# Mutating a minibinder against CheY

The target is the chemotaxis protein CheY from Sphingobium.

Target sequence: MAELPRILLVEDDSRVAARIADMLEEADYAVDGPYATLADGMAALATRFPAGAVLDLALRGSDAGLLADDLDAYGIPYVFCSGAARHAVTGTHPHTPVLTKPDGIRDIIGTLDRLMH

Starting binder sequence: SEQRRENEREIARLQELMAEIQAAFAPVFRFLEENEPTDPGLRRAWEAQKSGAEASFRSLDARLQAPIDELRQ

Computed backbone of the complex, before any changes:
């Protein structure tokens, strides 16, 4: 029996995190998280590599870049979620999809499926 | 100067982030240290996991320390 692909979820808004986790589980992904801080997400990545990731850009501003750099280096596909205007991290990671909260979250599964296949 | 105060604030932010990372990694290291297996096959996997976590932590520490050093020039 194969284990479900695991998605690292870093999001400090518990309602958004729960919605994303539910969507992932309904699409047969396992959820690693949600982690409310970038530091906890980075420690989780160091413990076990996920098949993909969903990163909130609102996690203390530029801190998302450290985790995104590691995901890029490991070749792990990921998307950003943003509730606000342009963020500096998107400028340094221009090829990474950005899904705008709250409505853009609907596209998470389709976006991850494209990146992972 | 305003630039120096901005630099000092960024240094403080980076130091706080490193402390958060240390706090997040500490239980990972504690668990690994407390659960060292005796079976040779399991021990090799454990050593790889421990080494990987240590390398990740040291890389993050270096990546945060470099801009701190630069801002202090």
């Amino acid at each position: 029996m194969a284990e479900l692909p695991r998605i690292l979820l870093v999001e400090d808004d518990s309602r958004v995190a729960a919605r994303i986790a539910d969507m992932l589980e309904e699409a047969d992904y396992a959820v690693d998280g949600p982690y409310a801080t970038l530091a906890d997400g980075m420690a989780a990545l160091a413990t076990r590599f996920p098949a993909g990731a969903v990163l909130d850009l609102a996690l203390r501003g530029s801190d998302a870049g450290l985790l995104a750099d590691d995901l890029d280096a490991y070749g792990i596909p990921y998307v950003f979620c943003s509730g606000a205007a342009r963020h500096a991290v998107t400028g340094t990671h221009p090829h990474t999809p950005v899904l705008t909260k709250p409505d853009g979250i609907r596209d998470i599964i389709g976006t991850l499926d494209r990146l992972m296949h | 100067s305003e630039q120096r105060r901005e630099n000092e604030r960024e240094i403080a932010r980076l130091q706080e982030l490193m402390a958060e990372i240390q706090a997040a990694f500490a239980p990972v290291f504690r668990f690994l240290e407390e659960n060292e297996p005796t079976d040779p096959g399991l021990r090799r996997a454990w050593e790889a996991q421990k080494s990987g976590a240590e390398a990740s932590f040291r890389s993050l520490d270096a990546r945060l320390q470099a801009p701190i050093d630069e801002l202090r020039q």

Every structure and effect on binding described here is a computed prediction, not a measurement.

1. The binder mutations I21R and L64I together are predicted to be strongly deleterious. In the starting design, I21 on helix 1 rests against target A39 and M42, and L64 on helix 2 meets target L66. The mutant has no reliable placement. Arginine probably suits that nonpolar patch poorly, though either mutation could be responsible.

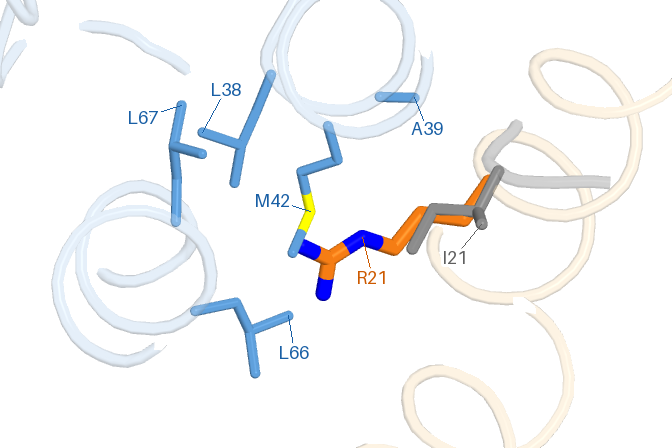
I21R laid onto the earlier design's pose near target A39, M42 and L66, with the old side chain gray, the new one orange and target residues blue. Only one of the repeated predictions is pictured each time, with dashes for its possible hydrogen bonds; the text follows the consensus of the predictions, so the two can differ.

2. A24F is predicted to be strongly deleterious. The binder's A24, on helix 1, nestles against target A39 and D40, and with phenylalanine there the docking becomes uncertain. A space that fits a methyl group likely cannot take a ring.

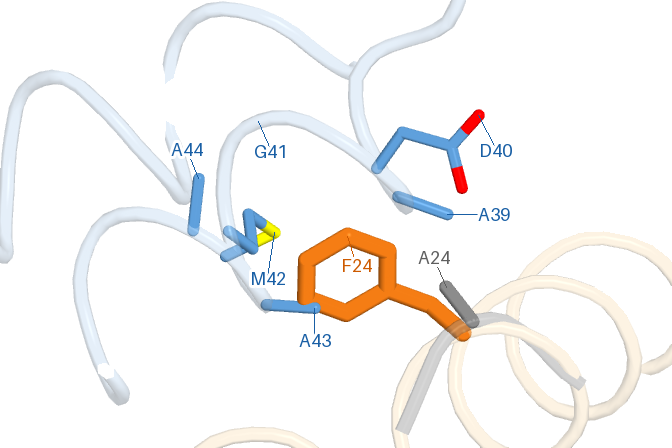
A24F laid onto the earlier design's pose, beside target A39, D40 and A43.

3. Pairing F25S with R63N has a large deleterious effect in the prediction. Binder F25 covers target M42, A43 and A46, while R63 forms a salt bridge with target D70 and a hydrogen bond to the L66 backbone. No dependable pose emerges for the mutant. It gives up both nonpolar surface and a positive charge, and their costs cannot be separated.

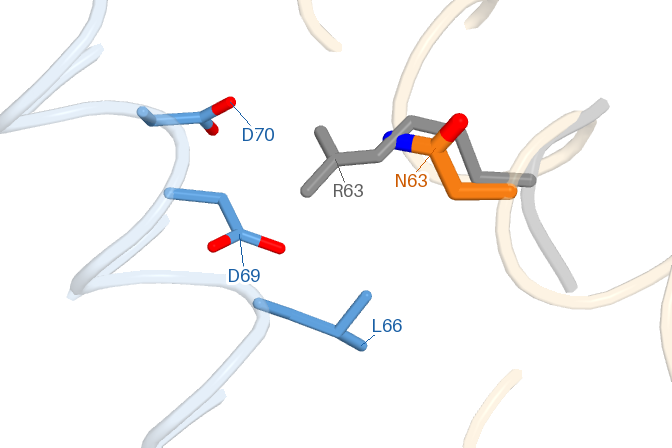
R63N laid onto the earlier design's pose, near target L66, D69 and D70.

4. F31H is predicted to be beneficial, and this mutant becomes the running best. Position 31 on the binder's helix 1 makes no lasting contact with CheY as either phenylalanine or histidine, so the contacts do not explain the gain.

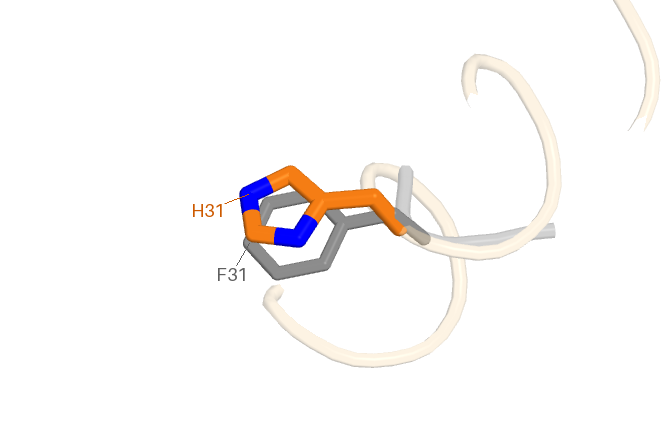
F31H, with no target residue close enough to be drawn.

5. Next comes I21V, which is predicted to be deleterious. Valine still touches target A39 but no longer reaches M42, and binder L64 loses its contact with target L66. Isoleucine's extra carbon seems to help seat the binder on this hydrophobic surface.

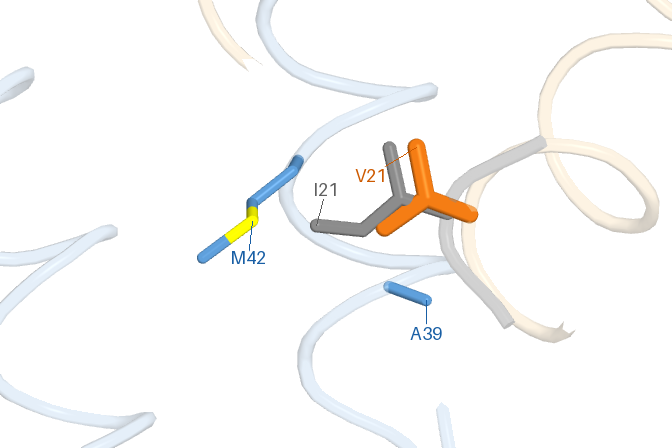
I21V beside target A39 and M42.

6. For R13K with Q49N, the predicted effect is deleterious. R13 on the binder's helix 1 hydrogen-bonds to target S62 and forms a salt bridge with D63, whereas Q49 on helix 2 only grazes target T47. Neither replacement keeps a steady contact. Lysine retains the charge, so arginine's reach and branched hydrogen-bonding tip may matter, although Q49N could contribute.

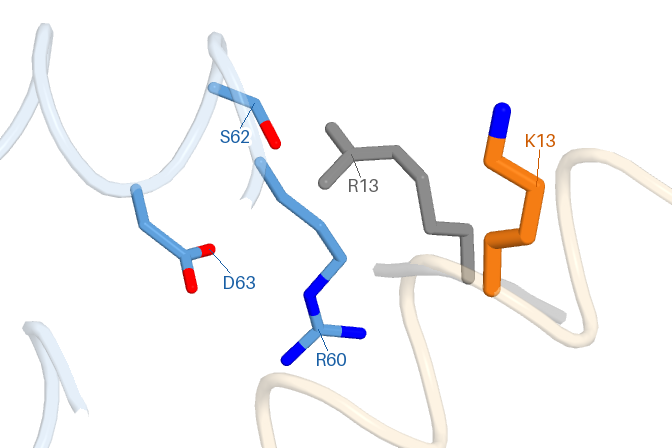
R13K near target R60, S62 and D63.

7. R13P and E20F together are predicted to be severely deleterious. They remove the binder's salt bridges from R13 to target D63 and from E20 to target R60, and the complex cannot be modelled with confidence. Proline may also distort helix 1, since it lacks the backbone hydrogen a helix relies on.

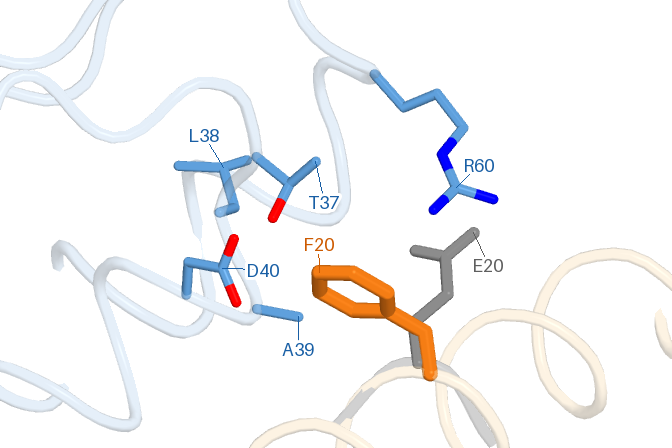
E20F laid onto the earlier design's pose, near target A39, D40 and R60.

8. R13L with E20A is predicted to be deleterious. Both replacements sit comfortably in helices, but neither can pair with target D63 or R60, and the pose is again uncertain. Together with the previous mutant, this suggests that at least one of these binder positions benefits from its charge.

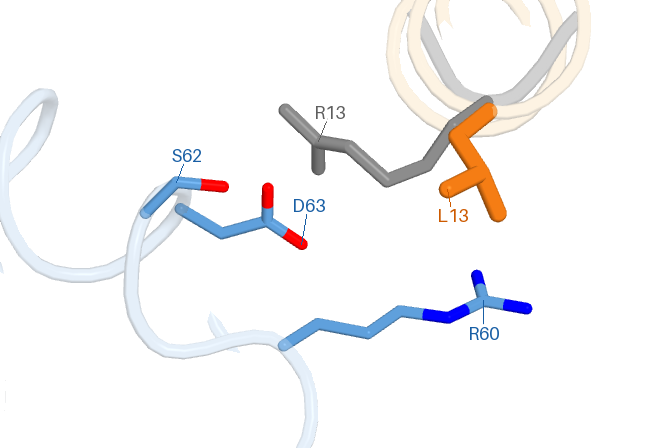
R13L near target R60, S62 and D63.

9. On its own, E20H is predicted to be strongly deleterious. The salt bridge to target R60 gives way to a mostly uncharged ring, and the binder finds no trustworthy placement. Losing the negative charge, adding bulk, or both could account for this.

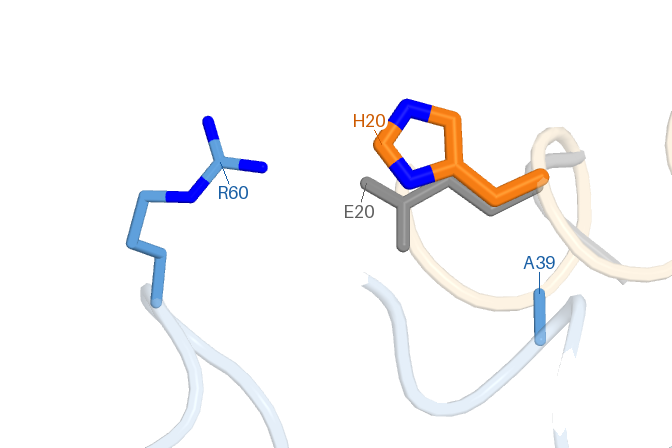
E20H beside target A39 and R60.

10. The prediction for L17A with A24H is strongly deleterious. L17 on the binder's helix 1 leans against target D63, and A24 against A39 and D40; the mutant's contacts cannot be reliably assigned. Histidine probably crowds position 24 as phenylalanine did, which leaves the cost of shortening L17 unknown.

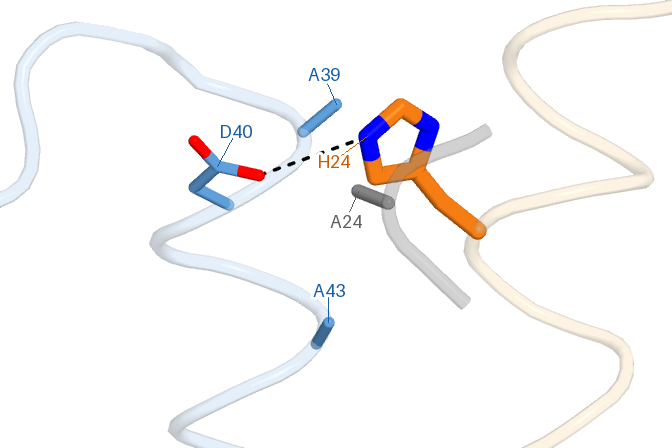
A24H beside target A39, D40 and A43.

11. A24T is predicted to be strongly deleterious. Alanine's close fit against target A39 and D40 is replaced by an uncertain pose. Threonine is only modestly larger, but it branches right next to the backbone, so this spot appears to have very little spare room.

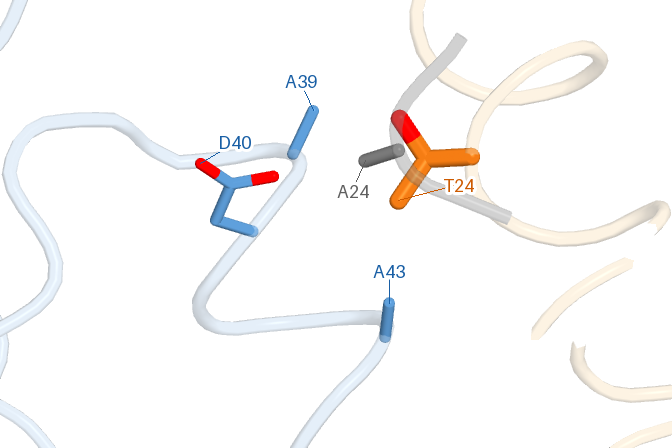
A24T beside target A39, D40 and A43.

12. F25T is predicted to be neutral, and the running best keeps F25. Threonine stays against target M42 and A43 but loses A46. The interface adjusts: binder V28 picks up target A46 and T47 and binder E20 meets A39, while binder A24 leaves D40 and L60 leaves M42. These exchanges may cancel out, suggesting that the ring is dispensable.

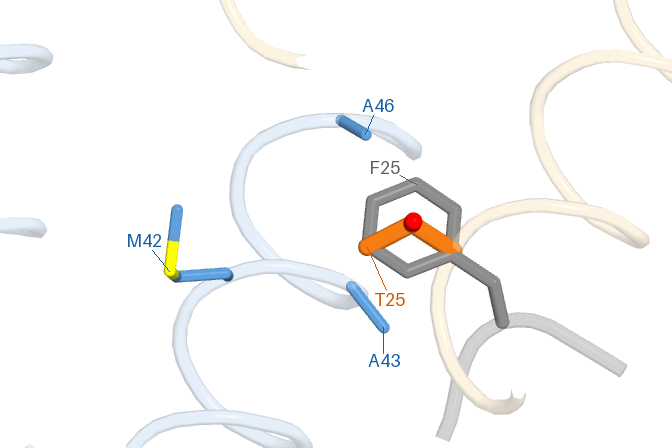
F25T facing target M42, A43 and A46.

13. With A53I, the predicted effect is beneficial, and the mutation joins F31H in the running best. Alanine on the binder's helix 2 only brushes target A46, whereas isoleucine settles against T47. The larger nonpolar side chain plausibly fills space that alanine leaves open.

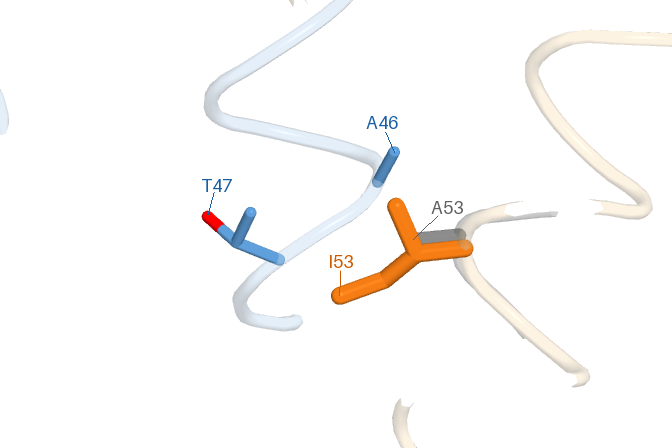
A53I beside target A46 and T47.

14. S56Y and P67R together are predicted to be beneficial, and both are carried forward. S56 on the binder's helix 2 just skims target A46 and Y74. Tyrosine lies against M42, A46 and D70 and hydrogen-bonds to D70, while binder I53 gains contact with A46. Position 67 has no persistent target contact before or after. Tyrosine's ring and hydroxyl suit this mixed nonpolar and acidic patch, making it the likelier cause, but neither mutation is tested alone.

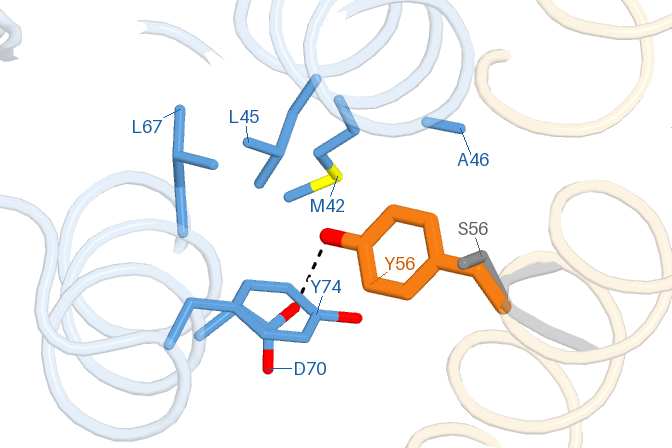
S56Y among target M42, A46, D70 and Y74.

15. R63H is predicted to be deleterious. Arginine's salt bridge to target D70 disappears, leaving histidine in only faint contact with target L66. Binder L60 and L64 also lose hold of L66, so the long, charged side chain may help keep this stretch of helix 2 against CheY.

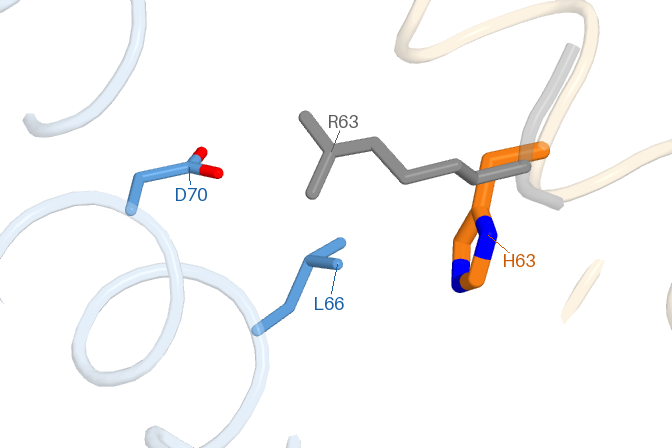
R63H near target L66 and D70.

16. Combining E16R and A24M is predicted to be strongly deleterious. Binder E16 lightly touches target R60, and arginine, which shares that residue's charge, makes no stable contact. M24 still meets target A39 and D40, but binder I21 loses M42, while Y56 gains target Y74. Methionine may wedge helix 1 away from the surface, though E16R could share the blame.

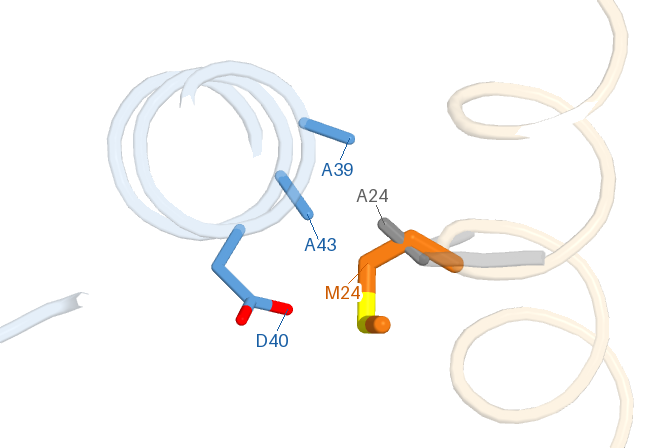
A24M beside target A39, D40 and A43.

17. E20D is predicted to be neutral, so the running best retains E20. The shorter aspartate loses the salt bridge to target R60 and only glances off A39. That bridge therefore looks optional. Set against E20H, the result suggests that keeping a negative charge or avoiding a bulky ring matters more.

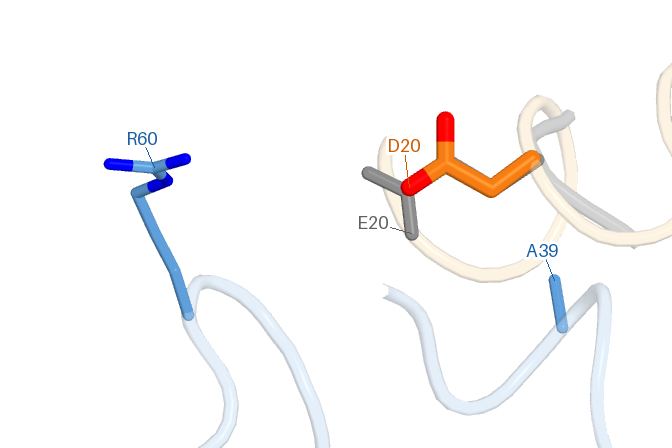
E20D near target A39 and R60.

The best design overall carries F31H, A53I, S56Y and P67R. It is predicted to be far better than the starting binder, and its interface is modelled with confidence.

Final binder sequence: SEQRRENEREIARLQELMAEIQAAFAPVFRHLEENEPTDPGLRRAWEAQKSGIEAYFRSLDARLQARIDELRQ

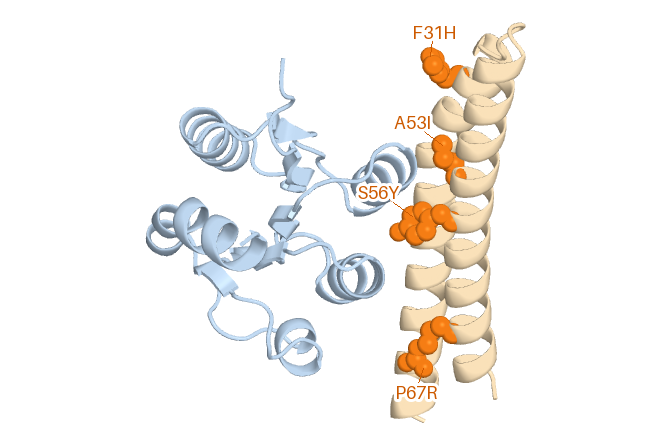
The final complex, with the target pale blue, the binder pale orange and side chains that differ from the start as orange spheres.

Against this face of CheY, the predictions favor two helices covering the nonpolar patch of target A39, M42, A43, A46 and L66. On the binder's helix 1, that means isoleucine at 21, long enough to reach M42, and alanine at 24. Position 25 takes phenylalanine or threonine. On helix 2, the favored design has a sizeable hydrophobic residue at 53, a tyrosine at 56 reaching both the patch and D70, and leucines at 60 and 64.

Around the edge, the predictions favor arginine at binder position 63 for target D70, an acidic residue at 20 near target R60, and probably arginine at 13 for target S62 and D63. The final design also rests L17 against D63, though that contact's value is not isolated. The changes to avoid are enlarging A24, shortening I21, placing a ring at 20 and stripping away these peripheral charges.